An aspartate on a loop, its negative charge within reach of small polar side chains, marked this site on a serine/threonine-protein kinase from Mycobacteriales. The binder was a 113-residue nanobody, numbered here sequentially rather than by an antibody scheme. Nothing was measured in a lab: every structure was predicted, and every effect was called from those predictions.

Target sequence: MGERGSLAAGQVIGGYTVIRTLGAGGMGTVYLVAHPRLPRHQALKVLSSALGGDPSFRERFRREADLAARLDHPNIVSVQDAGVDGDVMWIAMQYVDGTDTAAMLRDADGPLPAGTVVEIIAQVAAALDYAHAKGTLHRDVKPANILVVAPASDVRGPVGALPVPRALIGDFGVARLLSETTDLTGTGNMIGTLAYAAPEMFSGAPLTPAVDVYALAARCTNYSVAHRCSQRLISSR

Starting nanobody: DVQLVESGGGLVQPGGSLRLSCAASESSIEIYSIAWYRQGPGEQRELVAVINSEGNTAYADSVKGRFTISRDNAKNMVYLLMSNLRPEDTAVYYCNRPYRKPWGQGTQVTVSS

Predicted structure:
């Protein structure tokens, strides 16, 4: 294991060969990896090794990965495999040729264009509706979990208007997994970013789809288009 | 991160052709979408063409049928072949990963008789 959860290029985890880091956070690190048998790239999320030694956590990890793998939606990052390699738990996902909205916001010189924000939010809302209908909550809707793909021919090619960006949301179920581990250790660390968390996440009450909707509405505020996003969310439901 | 450098601009007559190049260094671009943008005098930067990691392309209406974006991953290059150029194509042209900074210096294309 590289320092602080970083893996080196060429290192093999779960049969996947690490090419480079795609992103890092408190829950783990996402790498660009090569598939062990097919000539294709994937994203591999590697969770903190401190958690991998707990058999109870490994069982919950498998369950959450299996639930996420059942989600098949054009606006949800596909989970393709998951496993444990020693104490290292990993999730293999489709590689998305795009940029997360946290990076997009950092690299913008001002507010994102309202039309772009509305389209991103509408697509993520559709993904959440789908997952909620299947009984799955995201629990960690935030800019870093929303990926935007550059326009391509499958996005209504060059017809009179610039192509609409395609958005995908990832990391379904991971926040619940880490929250349950925190409860076992007694540390009380909150899963997800508190700035976006719905109030009921602090009370211990049963969680409902509202936690994801609250977090999505906060994205409208972050993107400086709260009024238009609210109208779009109301009309699309 | 990926460093991208634009080249191949110049002065050309209406109806002429140019090929712009986008050279990548430090990292392979094989997994990334690369887009060409342009900015005319007093205008906002606008998307011209994009090619994704699988080679699929999309174009702005104003250049459809005249411009062709392509990639050569072995050379770590993306190209914009511009044909049948018009005065309104005069701009500084930039290549970048969509939605990212920093922007390069760009390459000037001037279409004038």
């Amino acid at each position: 294991m590289g320092e602080r959860g970083s893996l080196a290029a060429g290192q093999v985890i779960g049969g996947y060969t690490v090419i480079r880091t795609l992103g890092a956070g408190g829950m783990g690190t996402v790498y660009l990896v090569a598939h062990p048998r097919l000539p294709r790239h994937q994203a591999l999320k590697v969770l903190s090794s401190a958690l991998g030694g707990d058999p109870s956590f490994r069982e919950r990890f498998r369950r959450e990965a299996d639930l996420a793998a059942r989600l098949d939606h054009p606006n949800i990052v596909s989970v393709q495999d998951a496993g444990v390699d020693g104490d290292v738990m990993w999730i293999a996902m489709q590689y998305v040729d795009g940029t997360d909205t946290a990076a997009m916001l950092r690299d913008a010189d001002g507010p994102l264009p309202a039309g772009t924000v509305v389209e991103i939010i509408a697509q993520v809302a559709a993904a959440l509706d789908y997952a909620h209908a299947k009984g799955t909550l995201h629990r960690d809707v935030k800019p870093a979990n929303i990926l935007v793909v550059a326009p391509a021919s499958d996005v209504r090619g060059p017809v009179g208007a610039l192509p609409v960006p395609r958005a995908l949301i990832g990391d379904f179920g991971v926040a619940r997994l880490l929250s349950e581990t925190t409860d076992l250790t007694g540390t009380g660390n909150m899963i997800g970013t508190l700035a976006y968390a719905a109030p009921e996440m602090f009370s211990g009450a049963p969680l409902t789809p509202a936690v994801d909707v609250y977090a999505l509405a906060a994205r409208c505020t972050n993107y400086s288009v709260a009024h238009r996003c609210s109208q779009r969310l109301i009309s699309s439901r | 991160d990926v460093q991208l450098v634009e080249s191949g601009g110049g002065l050309v007559q209406p109806g002429g052709s140019l090929r712009l190049s986008c050279a990548a260094s430090e990292s392979s671009i094989e997994i990334y979408s690369i887009a060409w943008y342009r900015q005319g005098p007093g205008e906002q930067r606008e998307l011209v063409a994009v090619i994704n990691s699988e080679g699929n392309t999309a174009y702005a209406d104003s250049v459809k049928g005249r411009f062709t974006i392509s990639r050569d991953n072995a050379k770590n290059m993306v190209y914009l072949l511009m044909s049948n150029l018009r005065p309104e194509d005069t701009a500084v042209y930039y290549c970048n990963r969509p939605y990212r900074k920093p922007w390069g210096q760009g390459t000037q294309v001037t279409v004038s008789s």

That aspartate, the target's Asp97, began with hydrogen bonds to the binder's Ser33 and Ser53. The binder's CDR1 also lay against the target's Arg20 and Leu32, while CDR3 reached Met104, Val148 and the acidic Asp107 and Asp109. Each candidate was compared with the parent sequence, meaning the best design up to that point. All mutations were in the binder.

## Candidate 1: S53E

Against the parent sequence, the S53E variant lost heavily on predicted affinity. Ser53, in CDR2, had hydrogen-bonded to the target's Asp97 through both backbone and side chain. With glutamate there, the complex could not be modelled reliably. A longer, negative side chain beside an aspartate probably brought repulsion and crowding.

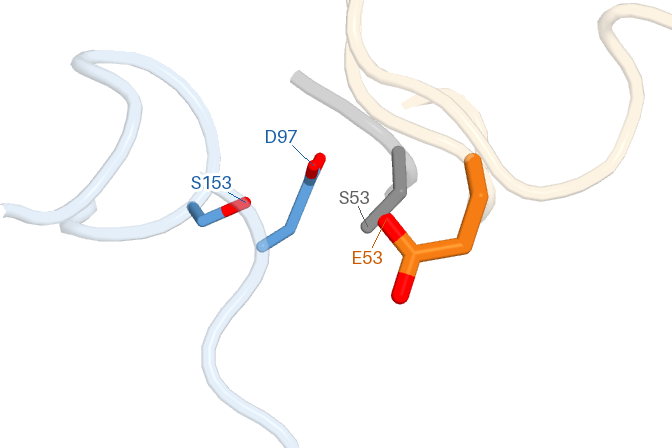
S53E beside the target's Asp97 and Ser153, with the old side chain in gray, the new one in orange and target residues in blue. Throughout, dashed lines are the polar contacts of just the one model drawn; the text counts only contacts that most of the models share.

## Candidate 2: I31T + N56K + Y59R

Introducing I31T + N56K + Y59R raised the binder's predicted affinity. In CDR1, Ile31 had rested against the target's Leu32, His41 and Tyr95. The smaller, polar threonine kept Leu32 and hydrogen-bonded to Arg20, which the binder's Tyr32 stopped doing. In CDR2, Lys56 lay against the target's Ala152 as asparagine had, and Arg59 made a salt bridge and a backbone hydrogen bond with Asp154, where tyrosine had lacked a lasting partner.

The new polar contacts may have helped, but no single mutation could be credited. All three were carried forward.

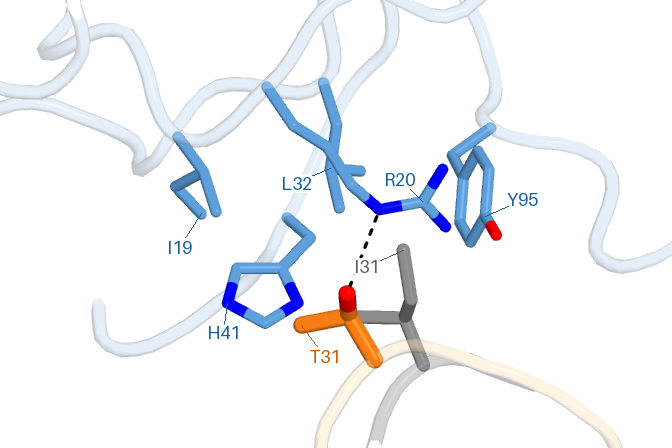
I31T among the target's Ile19, Arg20, Leu32, His41 and Tyr95.

## Candidate 3: P98N + Y99I + R100Y

P98N + Y99I + R100Y was predicted to be strongly affinity-reducing. In CDR3, Tyr99 had nestled against the target's Thr99, Met104, Val148 and Pro151, and Arg100 had formed a salt bridge with Asp107. The binder now shifted: Ile99 met Pro151 and Leu162, while Tyr100 took over Met104 and Val148. Position 98 stayed peripheral. An aromatic ring still reached the hydrophobic patch, but apparently at the price of the salt bridge and the original fit.

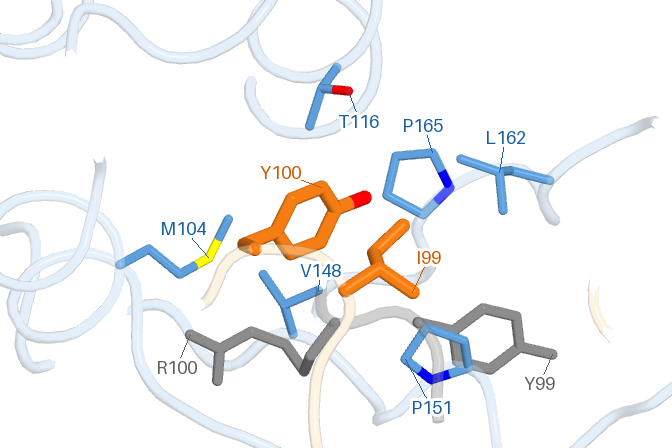
R100Y and Y99I near the target's Met104, Val148, Pro151 and Leu162, with the old binder laid onto the new pose.

## Candidate 4: Y99V

Bearing Y99V alone, the binder was expected to hold the target far less strongly, and no dependable binding mode emerged. Valine is hydrophobic but short, and probably could not span the surface that the tyrosine ring had covered between the target's Met104, Val148 and Pro151.

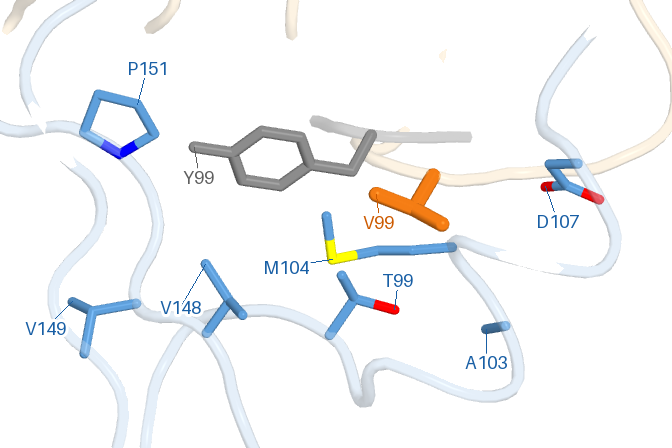
Y99V near the target's Thr99, Met104, Val148 and Pro151, with the variant laid onto the earlier design's pose.

## Candidate 5: R100Y

The R100Y variant fell far behind the parent sequence in predicted affinity. Arg100 had lain against the target's Ala103 and paired with Asp107, despite the positive Arg106 nearby. Tyrosine only grazed Asp107. A rigid, neutral ring seemed a poor substitute for a flexible chain ending in a positive charge.

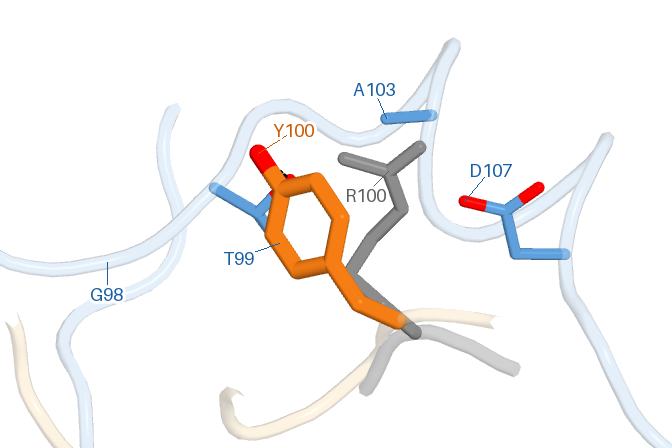
R100Y beside the target's Thr99, Ala103 and Asp107.

## Candidate 6: Y99N

Introducing Y99N sharply lowered predicted affinity. Where tyrosine had covered the target's Met104 and Val148, asparagine left the binder's placement uncertain. With valine and asparagine both faring badly, the likeliest shared cause was the loss of a large ring, whatever the polarity of its replacement.

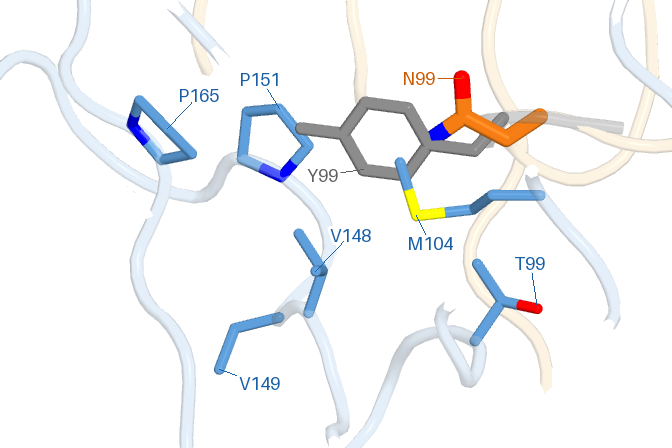
Y99N near the target's Thr99, Met104, Val148 and Pro151.

## Candidate 7: A58Q

A58Q came out as affinity-reducing in the prediction. Ala58, in CDR2, had sat against the target's Pro151 and Ser153, and glutamine touched Pro151 and Ala152 instead. Next door, the binder's Arg59 lost its salt bridge and backbone hydrogen bond to Asp154. The polar amide may have unsettled this stretch while offering no hydrogen bond in return.

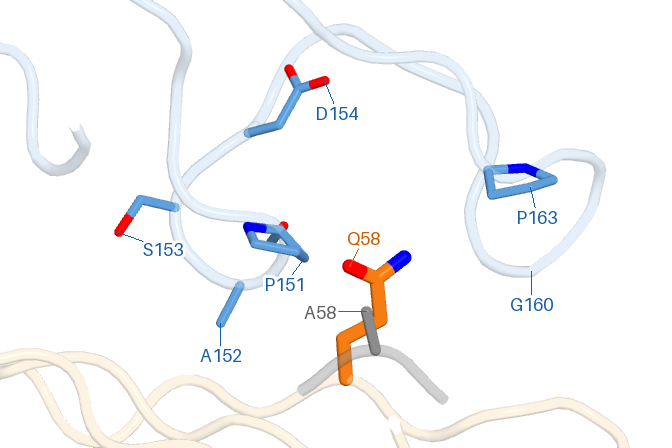
A58Q beside the target's Pro151, Ala152, Ser153 and Asp154.

## Candidate 8: Y32F + S33Y + P98D

With Y32F + S33Y + P98D, predicted binding was much weaker, and the binder had no trustworthy position on the target. Tyr32 had leaned on the target's Arg20, Ser33 had hydrogen-bonded to Asp97, and Pro98 had skimmed Thr99 and Ala150. A bulky ring in place of serine, or a new negative charge near an acidic surface, could have been responsible, but the effects could not be separated.

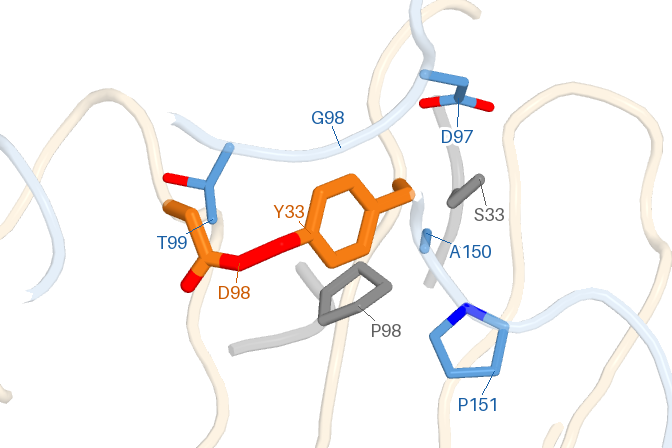
S33Y and P98D near the target's Asp97, Thr99, Ala150 and Pro151.

## Candidate 9: Y32L

Against the parent sequence, Y32L lost on predicted affinity. The CDR1 tyrosine had rested on the target's Arg20, whereas leucine only brushed Arg20, Tyr95 and Asp97. The binder's Thr31 also moved its backbone hydrogen bond from Arg20 to Tyr95. A flat aromatic face generally suits arginine better than a branched aliphatic chain does, which may explain the drop.

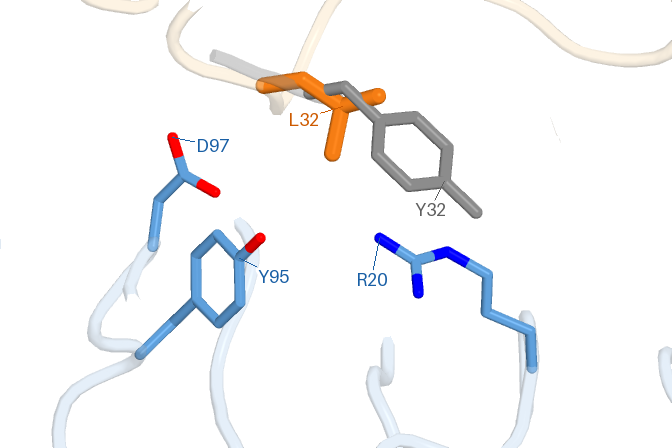
Y32L beside the target's Arg20, Tyr95 and Asp97.

## Candidate 10: K101G

Introducing K101G raised predicted affinity. Lys101, in CDR3, had lain against the target's Asp107 and hydrogen-bonded to it through the backbone. Glycine kept that bond with no side chain at all. The binder's framework Arg45 gained a salt bridge with the target's Asp109, and Arg100 settled against the target's Thr99, so removing lysine perhaps gave them room. K101G joined the parent sequence.

Ser53 lost its hydrogen bonds to the target's Asp97 here, suggesting that S53E had suffered from more than missing those bonds.

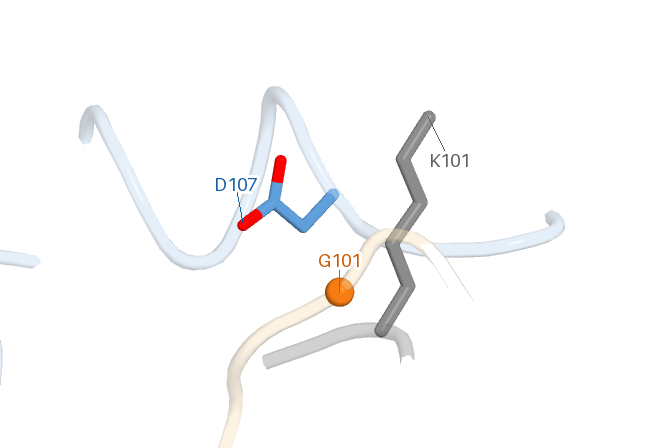
K101G beside the target's Asp107.

## Candidate 11: R100S

The predicted effect of R100S was to reduce affinity. Serine made only glancing contact with the target's Thr99 and Asp107, giving up arginine's salt bridge and its contact with Ala103. Both a small and a large neutral replacement had now lost ground, pointing to a need for positive charge with reach.

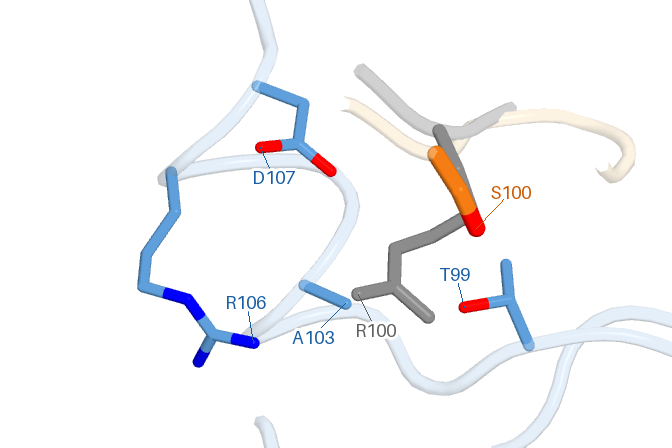
R100S near the target's Thr99, Ala103, Arg106 and Asp107.

## Candidate 12: N52Y

Bearing N52Y, the binder was predicted to bind far less strongly. Asn52, in CDR2, had only lightly touched the target's Asp97 and Ala152. Tyrosine pressed against Ala150 and Pro151 and hydrogen-bonded to the backbone of Pro151 and Ala152, which looked richer locally. Elsewhere, though, the binder's Arg45 lost its salt bridge, Thr57 lost its backbone bond to the target's Ser153, and Glu54 came close to the like-charged Asp97. Making room for the ring probably cost more than it offered.

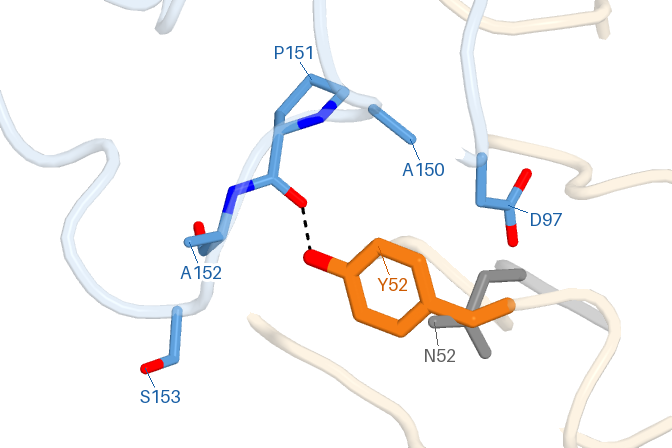
N52Y among the target's Asp97, Ala150, Pro151, Ala152 and Ser153.

## Candidate 13: S33L + K56R + T57H

The S33L + K56R + T57H variant trailed the parent sequence badly in predicted affinity, and its docking could not be pinned down. Ser33 had bonded to the target's Asp97, Lys56 had touched Ala152, and Thr57 had paired backbone to backbone with Ser153. Leucine's side chain cannot hydrogen-bond to aspartate, making it a suspect, though not an isolated one.

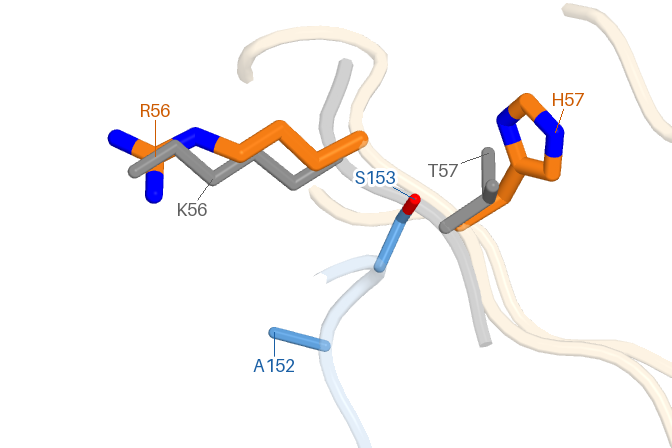
T57H and K56R beside the target's Ala152 and Ser153.

## Candidate 14: K56F

Introducing K56F left predicted affinity about the same. Lysine had rested on the target's Ala152, and phenylalanine made only faint contact there. Since such different side chains performed alike, position 56 probably contributed little. The parent sequence kept lysine.

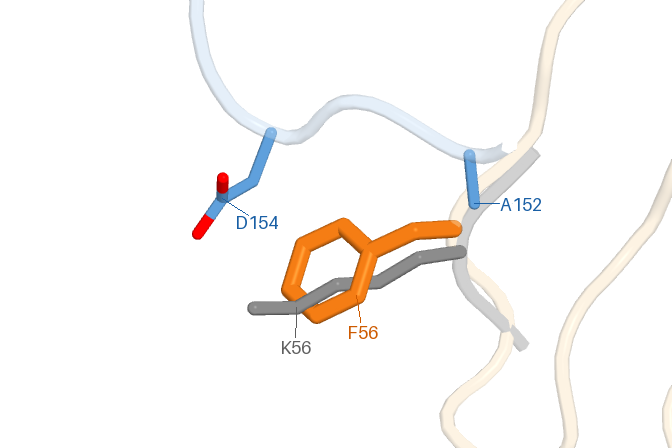
K56F near the target's Ala152 and Asp154.

## Candidate 15: T31E + S33H + T57Y

T31E + S33H + T57Y was computed to be strongly affinity-reducing. The binder moved, and Glu31 kept none of threonine's contacts with the target's Arg20 and Leu32, despite a charge that might have suited arginine. The binder's Tyr32 left Arg20 too. His33 still bonded to the target's Asp97, while Tyr57 exchanged Ser153 for backbone bonds with Pro158 and Gly160. The larger side chains may together have pushed CDR1 out of place.

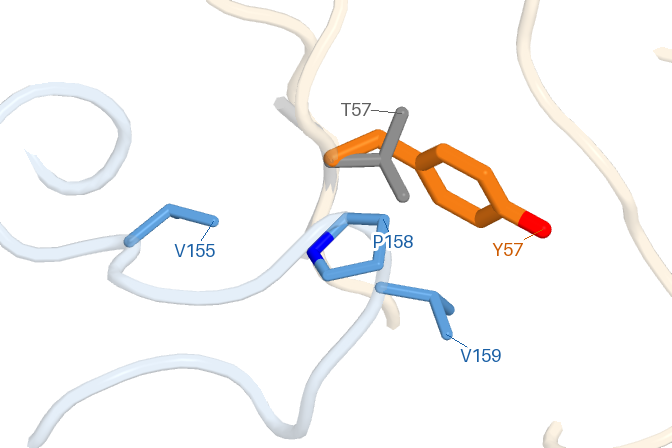
T57Y near the target's Val155, Pro158 and Val159, with the old binder laid onto the new pose.

## Candidate 16: A58W

Bearing A58W, the binder was expected to bind with roughly unchanged strength. Tryptophan kept alanine's contacts with the target's Pro151, Ala152 and Ser153 and extended to Pro163. There was evidently room, so glutamine's earlier loss more likely reflected polarity than size, although the parent sequence had changed since. Alanine stayed.

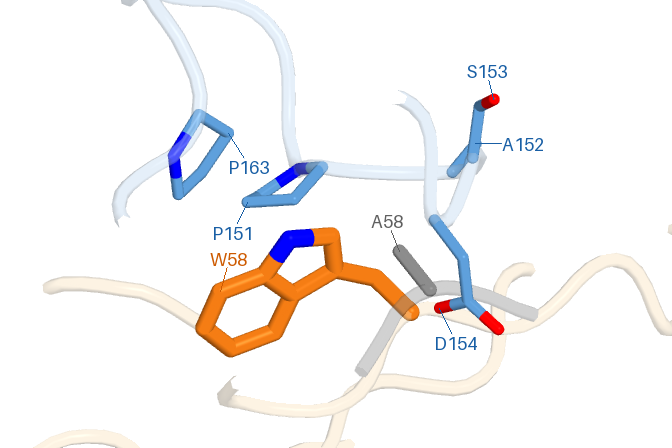
A58W against the target's Pro151, Ala152, Ser153 and Pro163.

## Candidate 17: R59Y

Against the parent sequence, R59Y won on predicted affinity and was kept. Restoring the original tyrosine gave up the salt bridge with the target's Asp154, but position 59 now paired its backbone with those of Gly160 and Leu162. The binder's Thr57 released the target's Ser153, Asn52 hydrogen-bonded to it instead, and both Val50 and Asn52 closed against Ala152.

The gain seemed to come from a reseated CDR2 rather than from the ring itself. Tyr59 had made no lasting contact in the starting design, so its role apparently depended on the other mutations.

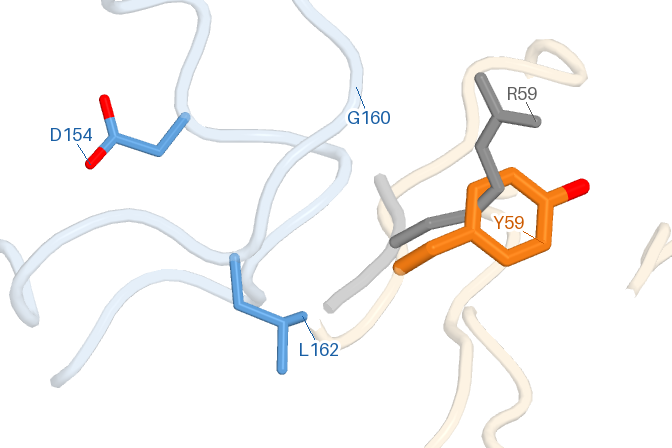
R59Y near the target's Asp154, Gly160 and Leu162.

## What this target wants

The best design carried I31T + N56K + K101G. It was predicted to bind far better than the starting nanobody, with a confidently modelled interface.

Final nanobody: DVQLVESGGGLVQPGGSLRLSCAASESSIETYSIAWYRQGPGEQRELVAVINSEGKTAYADSVKGRFTISRDNAKNMVYLLMSNLRPEDTAVYYCNRPYRGPWGQGTQVTVSS

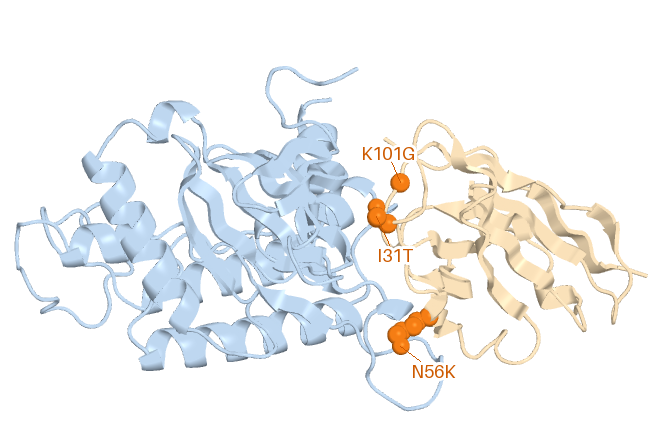
The final complex, with the target in pale blue, the binder in pale orange and side chains that differ from the start as orange spheres.

In CDR3, the predictions favored a large aromatic residue at binder position 99, covering the target's Met104, Val148 and Pro151, and arginine at 100, reaching Asp107. Position 101 did better as glycine, bonding through its backbone while the binder's Arg45 paired with the target's Asp109.

In CDR1, they favored Thr31 and an aromatic Tyr32 against the target's Arg20, with a small hydrogen-bond donor at 33 for Asp97, though positions 31 and 33 were never changed alone. In CDR2, they favored a compact Asn52 and a Tyr59 whose backbone met the target's Gly160 and Leu162. Position 56 tolerated lysine or phenylalanine, and 58 alanine or tryptophan.

The predictions argued against an acid at binder position 53, a bulky ring at 52, glutamine at 58, leucine at 32, small residues at 99 and neutral ones at 100. Extra contact at one position was not enough when the rest of the binder lost its fit.